# Designing a minibinder against MazF2

An isoleucine on a strand of MazF2, a bacterial mRNA interferase, sits at the heart of this binding site. It offers a partner both a backbone to pair with and a greasy side chain to lean against.

The target sequence is: MTSKSFLIIQANEFNRSKINTVIVAVITSNLALASAPGNVHLGSRSSGLPKESVVNISQLITIDRRFLTERIRPIEPQKMKEVEAGIRLVLAL

Our starting minibinder, 86 residues long, is: MILKEIEEEDDLLRAIARVYKKNGKYRAKISFYKKGSSEELFDVTAIAESFEEAIELAREDIKLNFRDYRENPNWPKNNPTIVIID

This is the structural model for those sequences.
């Protein structure tokens, strides 16, 4: 099973046609990463993914949006706050 | 191919969940509509290891989203989105 999961963190106003990429945070089932500063744990119920997972704030990458095959769900508001805090921490903002 | 369809409603929304198999797992996509509207308001998806689990998650997700929308009619607007590459 090789599906890859991501959280889109790019602001919606950057979704114009001349920009074909999107900035995402990698989501991993490696739960040891939940203890890393800034990372955010997601229960399977919260994420809609089959396993518990971690938003890895240290892995922010740019991908071609045409690689995305399916939208799962918006992240919950409390988890969104944790992600925002993690991004500020990792990027020293 | 849709394996199962579940329809529920409360006083604000109608929800239609469709369960299908994709890439070896079961998915429940749940579309929510305001009463009287044919335009989808929002949707959520759950991925499960079995057909029975997908059904259970669909029913549970419907109830939780009915509650969240009732508590905040802007749910789930503007929250970052979880996506996959299959």
């Amino acid at each position: 099973m090789t599906s890859k999961s991501f959280l889109i963190i790019q602001a919606n106003e950057f979704n114009r046609s001349k920009i074909n990429t999107v900035i995402v945070a990698v989501i991993t089932s490696n739960l040891a990463l939940a203890s890393a500063p800034g990372n955010v744990h997601l229960g399977s119920r919260s994420s809609g993914l089959p396993k518990e997972s971690v938003v890895n704030i240290s892995q922010l990458i740019t991908i071609d949006r045409r690689f995305l095959t399916e939208r799962i769900r918006p992240i919950e508001p409390q988890k969104m706050k944790e992600v925002e805090a993690g991004i500020r921490l990792v990027l020293a903002l | 191919m849709i394996l199962k369809e579940i329809e529920e409603e409360d006083d604000l929304l109608r929800a239609i969940a469709r369960v299908y198999k994709k890439n070896g797992k079961y998915r429940a996509k749940i579309s929510f509509y305001k009463k009287g509207s044919s335009e989808e308001l929002f949707d959520v998806t759950a991925i499960a290891e079995s057909f029975e689990e997908a059904i259970e998650l669909a029913r549970e997700d419907i109830k939780l989203n009915f509650r969240d929308y009732r508590e905040n009619p802007n749910w789930p607007k503007n929250n970052p989105t979880i996506v996959i590459i299959d």

Every structure and outcome here is computed, so the binding effects, however plausible, remain predictions.

That isoleucine is the target's I72, met by the binder's T45, I47, I82 and I84. The binder's fifth strand runs between two stretches of target backbone, K4 to I8 and T69 to R73. We compare each variant with the template, meaning the best design so far. Substitutions always refer to the binder.

## The paired strands and their surroundings

Would T45D, L64I and P76F make the binder better? Probably not; it looks far worse, and no reliable complex emerges. The binder's T45 pairs its backbone with the target's I72 and rests against that side chain, where a charged aspartate may be unwelcome. But binder L64 and P76 also touch the target, at R45 and P74, so we cannot assign blame.

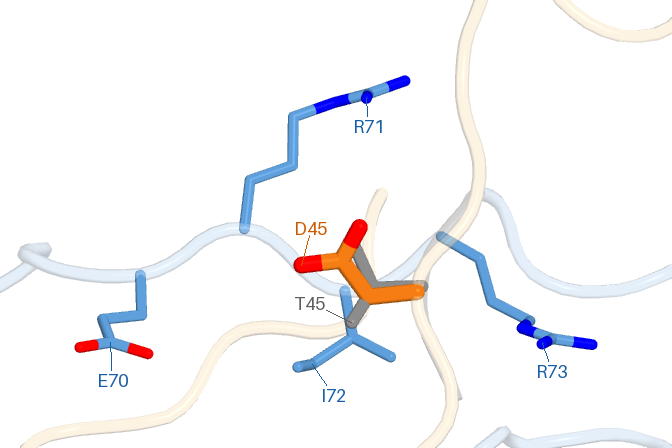
T45D near the target's E70, R71, I72 and R73, with the old side chain gray, the new one orange and target residues blue. Only one of the repeated predictions is pictured each time, with dashes for its possible hydrogen bonds; a bond that most other predictions lack is treated as absent in the text.

Do T45H, W75I and I84T help it bind? No, predicted binding is far worse, with no trustworthy placement. In the template, T45 and I84 both cover the target's I72, while W75 lies against target P77. Threonine at 84 offers less nonpolar surface, one possible cause among several.

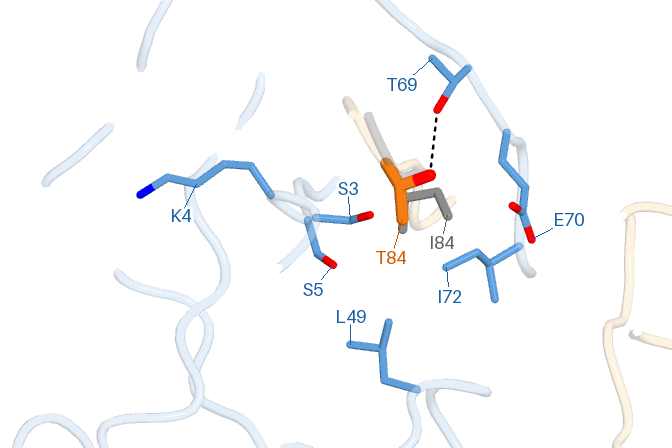
I84T among the target's S5, L49, T69, E70 and I72.

How should R27M with A46I rank against the template? Far below it, by prediction, and the binding geometry is uncertain. Methionine cannot reproduce the salt bridge from binder R27 to target E70. Isoleucine also adds branched bulk where A46 only grazes the target's G48 and R73. Either might matter.

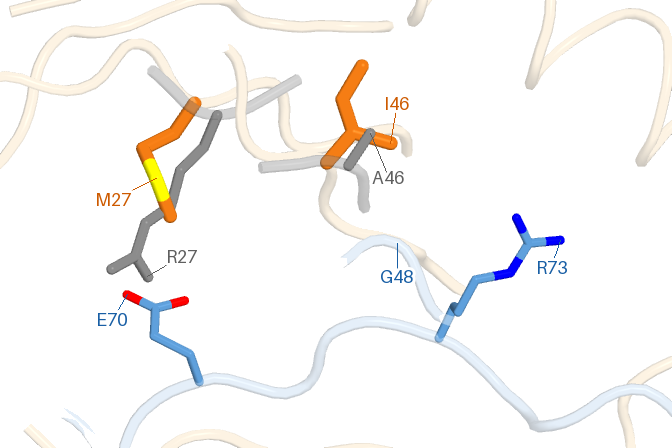
R27M and A46I with the target's G48, E70 and R73.

Is it true that L57A, W75Y and I85V would impair recognition? No, modelled recognition improves greatly, and this variant becomes the template. The binder's Y75 touches the target's P74 as well as P77, and aromatic rings generally sit well against proline. V85 keeps isoleucine's backbone bond to target K4 and its contacts with F6, F67 and L68. Position 57 has no lasting target contact either way. Binder I84 gains the target's L49 but leaves the side chains of S5 and E70. The fit may be better overall, though no single substitution can claim the credit.

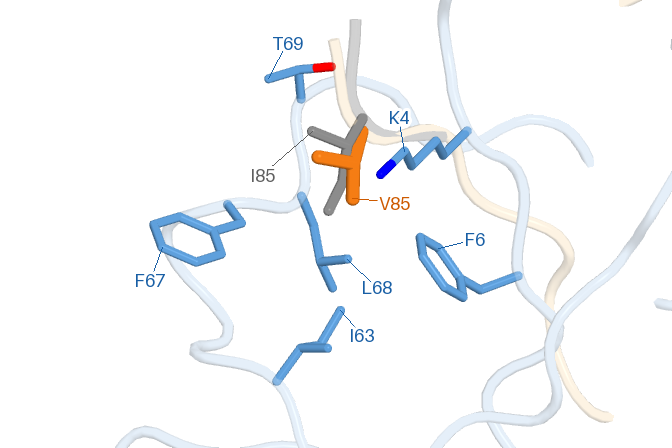
I85V beside the target's K4, F6, F67 and L68.

Would T45W with D68H be an improvement? Probably not; it looks far worse. Yet W45 keeps threonine's contacts with the target's I72 and R73, and H68 still touches target P77 while removing a negative charge near E76. Elsewhere, binder V83 leaves target L68, and D86 loses a hydrogen bond to target T69. These small changes hardly explain so large a drop.

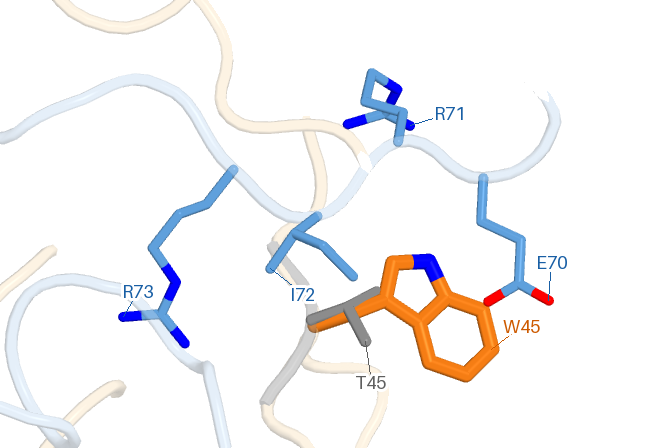
T45W beside the target's E70, R71, I72 and R73.

Do D61E, Y75F and I82A strengthen binding? No, the prediction is far worse and yields no dependable complex. The binder's I82 nestles among the target's I27, S47, L49 and I72, a space alanine would probably leave partly empty. The variant also lengthens the acid that pairs with target R73 and removes the hydroxyl from binder Y75, so the cause stays open.

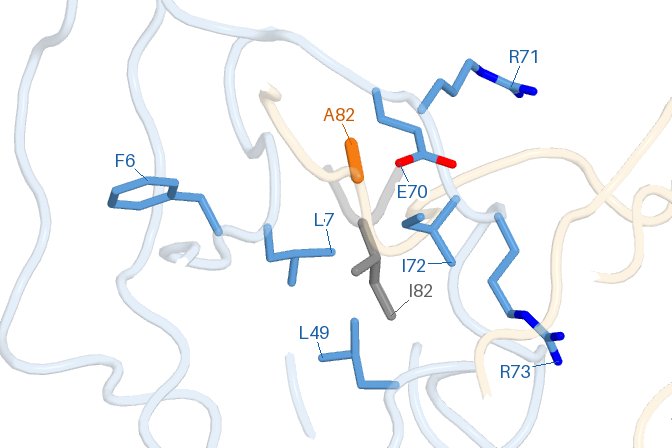
I82A near the target's L7, L49, I72 and R73, with the variant laid onto the earlier design's pose.

## The helix and the neighbouring strands

Where should A58G rank? Above the template in predicted binding, so we carry it forward. Neither alanine nor glycine at this helix position makes sustained contact with the target, and contacts do not explain the gain. Glycine usually destabilizes helices, but removing a methyl group might let the binder settle differently.

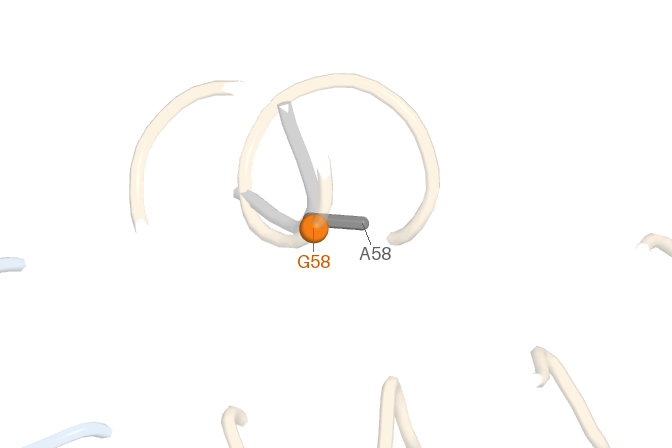
A58G, with no target residue close enough to be drawn.

Would T45I, A46V and N79K harm recognition? Yes, severely, according to a prediction that cannot place the binder with confidence. Isoleucine preserves threonine's branching but lacks its hydroxyl, and valine adds branching next door. The binder's N79 hydrogen-bonds to the backbone of target I75 and touches M80, an arrangement that a long, charged lysine may not preserve.

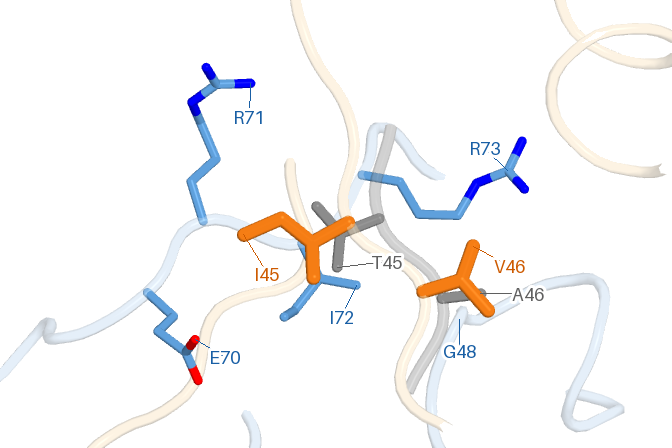
T45I and A46V with the target's G48, R71, I72 and R73.

Would E49R with I82D make a better binder? Probably not; it looks worse. The binder's R49 rests on target P50 but brings positive charge close to K51. D82 gives up isoleucine's nonpolar contacts and its backbone bonds to the target's I72 and R73, pairing with I8 instead. Binder V83 now meets the target's I27 and S47. The strand appears to slip by a residue, perhaps to keep the charge out of the pocket.

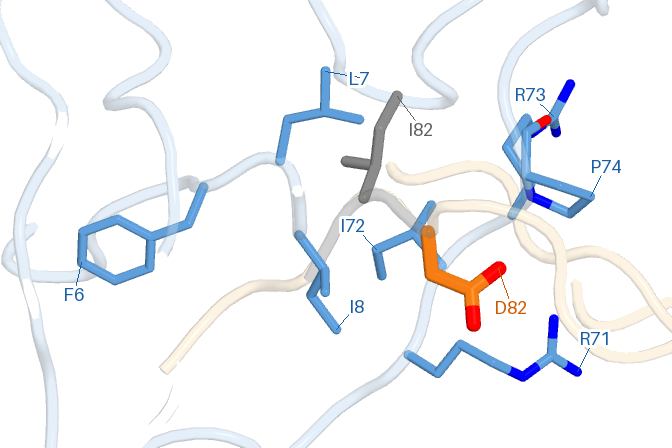
I82D among the target's L7, I8, R71, I72 and R73.

Do K25L, L64D and Y75W tighten the complex? No, computed binding is far worse. The binder's L25 brushes target P50 just as lysine does, D64 gains a faint contact with target R45, and W75 touches the same prolines as tyrosine. However, binder T45 loses its hydrogen bond to target R73, and D68 leaves target P77. A shifted interface is plausible, but its cause is unclear.

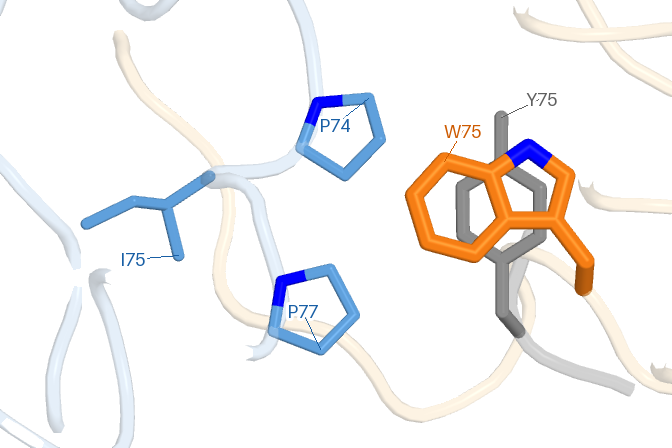
Y75W beside the target's P74, I75 and P77, with the old binder laid onto the new pose.

How should V44H, T45R and V85L rank? Far below the template, as modelled. The binder's H44 adds contact with target P74. Its new R45 forms a salt bridge with target E70, but approaches the positive R71 and loses the bond to R73. L85 keeps the target's F67 while losing F6 and L68, which suggests that leucine fits this patch less well than valine. The added contacts do not rescue the combination.

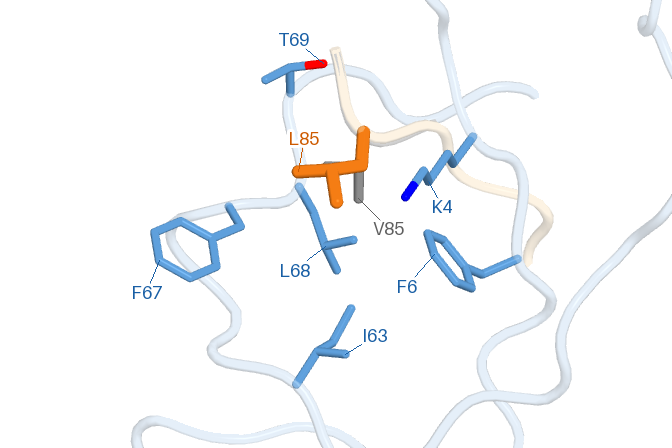
V85L beside the target's K4, F6, F67 and L68.

Is it true that Y20E with D68E would impair recognition? Yes, the predicted loss is large. The binder's Y20 only skims target E70, and glutamate there makes no stable contact. E68 loses aspartate's contact with target P77, and binder T45 loses its bond to target R73. Repulsion from the target's E70 and E76 could contribute.

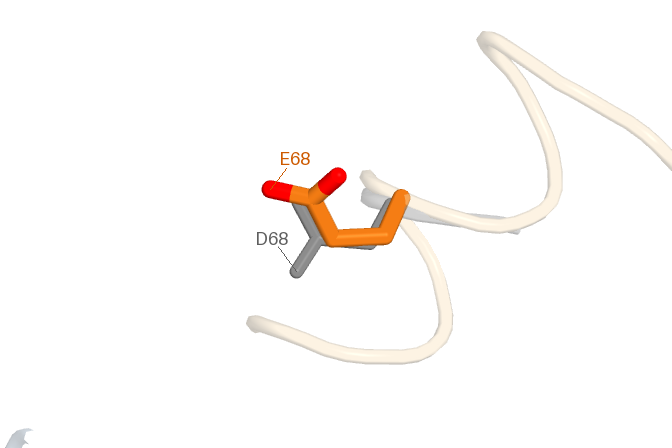
D68E, with the old binder laid onto the new pose and no target residue close enough to be drawn.

## The loop and the edges of the site

Would A46E, N78S and P80T improve the binder? Probably not; it looks far worse, with no convincing arrangement on the target. Binder A46 and N78 make only slight contacts, but P80 sits against the target's L7, I75 and M80 and shares a backbone bond with I75. Threonine would give up proline's rigid, nonpolar ring, though the accompanying substitutions may also be responsible.

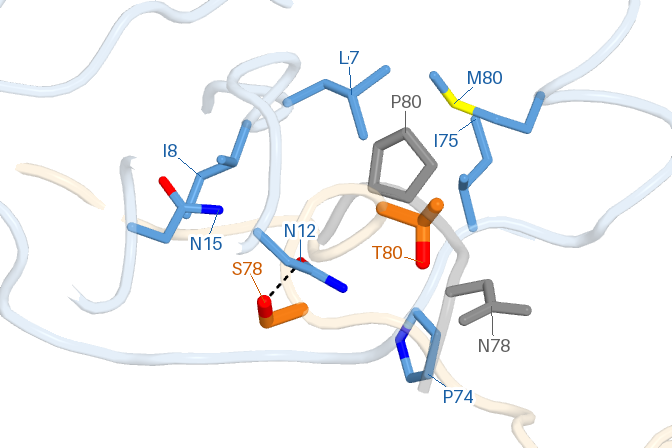
P80T and N78S near the target's L7, N12, I75 and M80.

Do K22H, T45M and T81Y raise affinity? No, it is expected to fall sharply. The binder's M45 preserves threonine's contacts, and Y81 reaches beyond target R71 to R73 and P74. But H22 loses lysine's salt bridge to target E70, and binder D68 leaves target P77. Touching more residues does not guarantee a better fit.

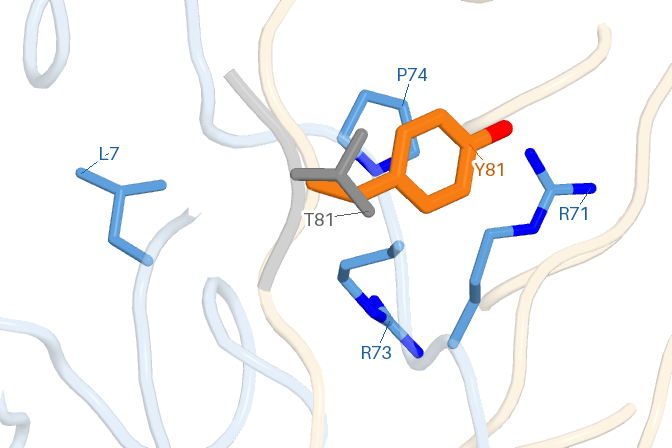
T81Y beside the target's L7, R71, R73 and P74.

Where should A46Y with D68Y rank? Above the template, by prediction, and it becomes our new one. The binder's Y46 lies against the target's R45 and G48, where alanine offers little surface. Y68 replaces an acid near target E76 with a hydrogen bond to it, while its ring contacts E76 and P77. Both changes look chemically sensible, but we cannot separate their contributions.

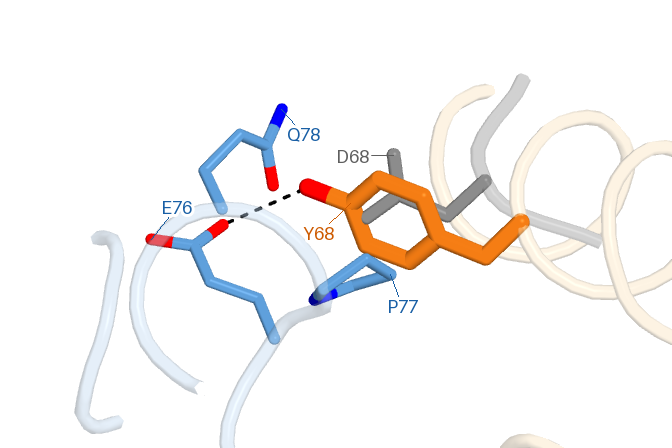
D68Y beside the target's E76, P77 and Q78.

Would L64M with D86Y harm recognition? No, predicted recognition holds about steady, and we keep the template. Binder position 64 stays off the target. Y86 retains the backbone bond to target T69, and trades aspartate's other contacts there for a hydrogen bond to E70 and contact with M1 and S3. The exchange seems roughly even.

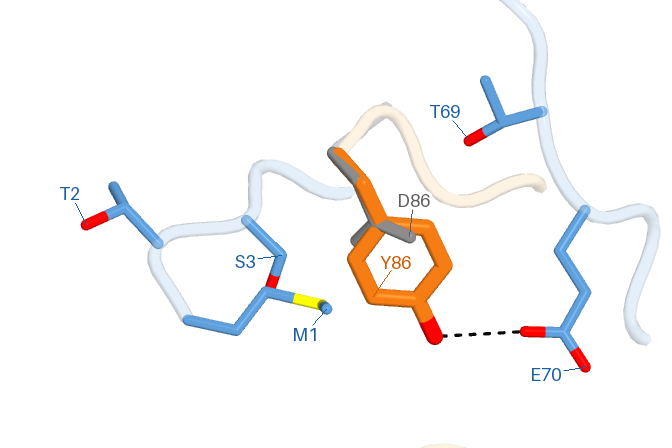
D86Y near the target's M1, S3, T69 and E70.

Would R27L with I82V make the binder better? Probably not; it looks worse. The binder's L27 loses the salt bridge to target E70. V82 keeps its backbone pairing and its contacts with the target's I27, L49 and I72, but no longer reaches S47. Either the missing charge or the less completely filled pocket could account for the decline.

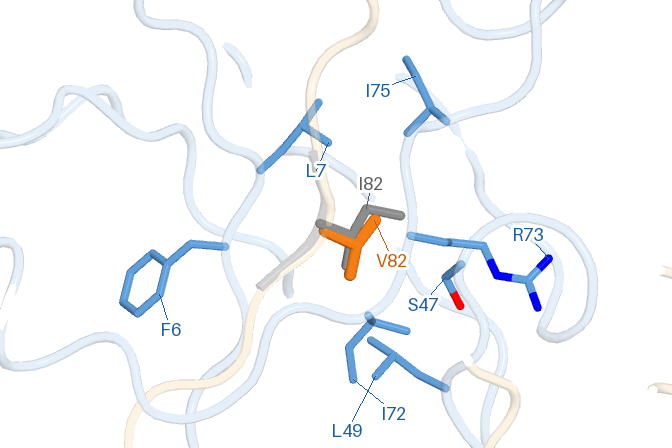
I82V among the target's S47, L49, I72 and R73.

Do Y46S, A57W and P76Y help binding? No, modelled binding is far worse. The binder's S46 hydrogen-bonds to target R73 but abandons tyrosine's contacts with R45 and G48. W57 now reaches target R45, and Y76 presses more fully against target P74. Meanwhile, binder N79 loses its close fit against the target's I75 and M80, so the added bulk may unsettle the loop.

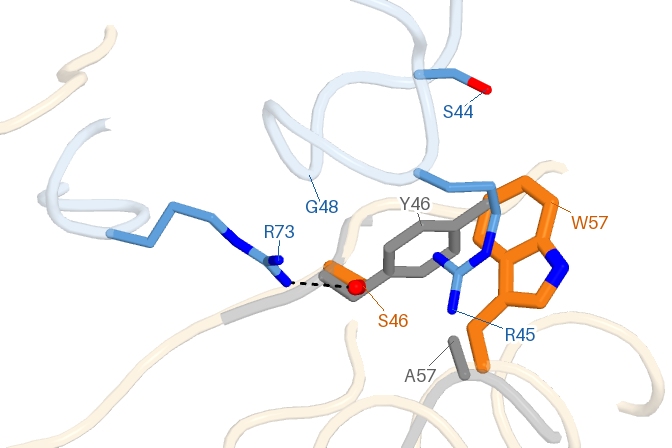
Y46S and A57W with the target's S44, R45, G48 and R73.

How should L64M alone rank? About level with the template in predicted binding, so it is not adopted. Neither side chain holds a contact with the target, although binder N79 loses touch with target M80. This suggests that the earlier pairing with D86Y hid no large effect of either substitution.

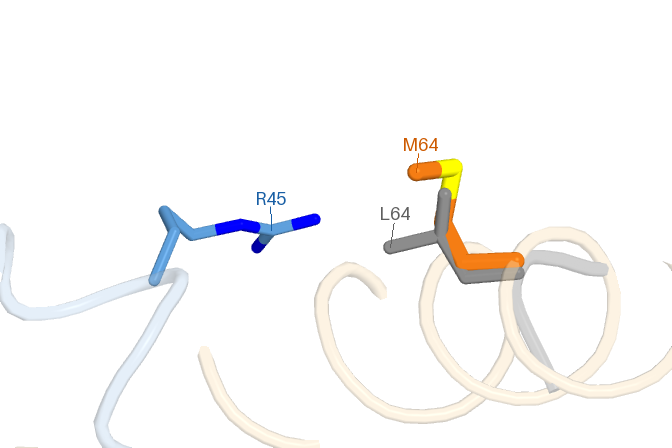
L64M near the target's R45.

## What MazF2 asks of a binder

The best design carries A46Y, L57A, A58G, D68Y, W75Y and I85V. It is predicted to bind far better than the start, with a confidently modelled interface.

Its sequence is: MILKEIEEEDDLLRAIARVYKKNGKYRAKISFYKKGSSEELFDVTYIAESFEEAIEAGREDIKLNFRYYRENPNYPKNNPTIVIVD

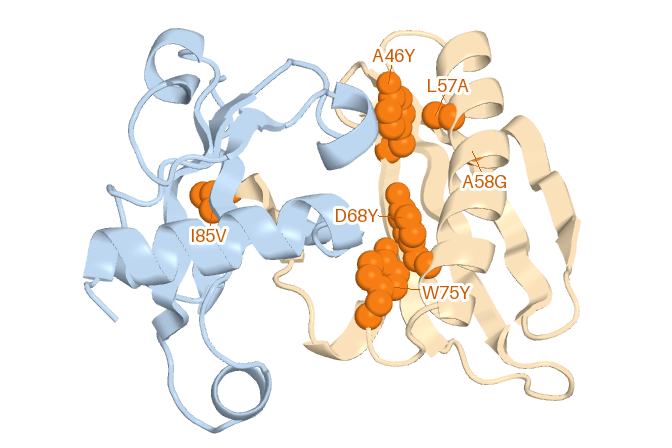
The whole final complex, with the target pale blue, the binder pale orange and side chains that differ from the start as orange spheres.

The predictions favor a binder strand, positions 81 to 85, paired with target backbone on both sides. Its nonpolar side chains carry the core: I82 and I84 against the target's L49 and I72, and V83 and V85 against F6 and L68. Binder T45 and I47 complete the cover over I72. Every variant replacing T45 fares far worse, though always alongside other substitutions.

Around that core, the models favor keeping binder N79 and P80 against the target's I75 and M80, positive K22 and R27 facing target E70, and acidic D61 facing target R73. They favor tyrosines at binder positions 46, 68 and 75, lying against the target's R45, E76 and the prolines P74 and P77, along with small residues at binder positions 57 and 58.

Since most substitutions come in groups, the cautions are inferences. The predictions argue against shrinking or charging binder position 82, giving up the salt bridges to target E70, placing acids near target E76, and adding bulk merely to collect contacts.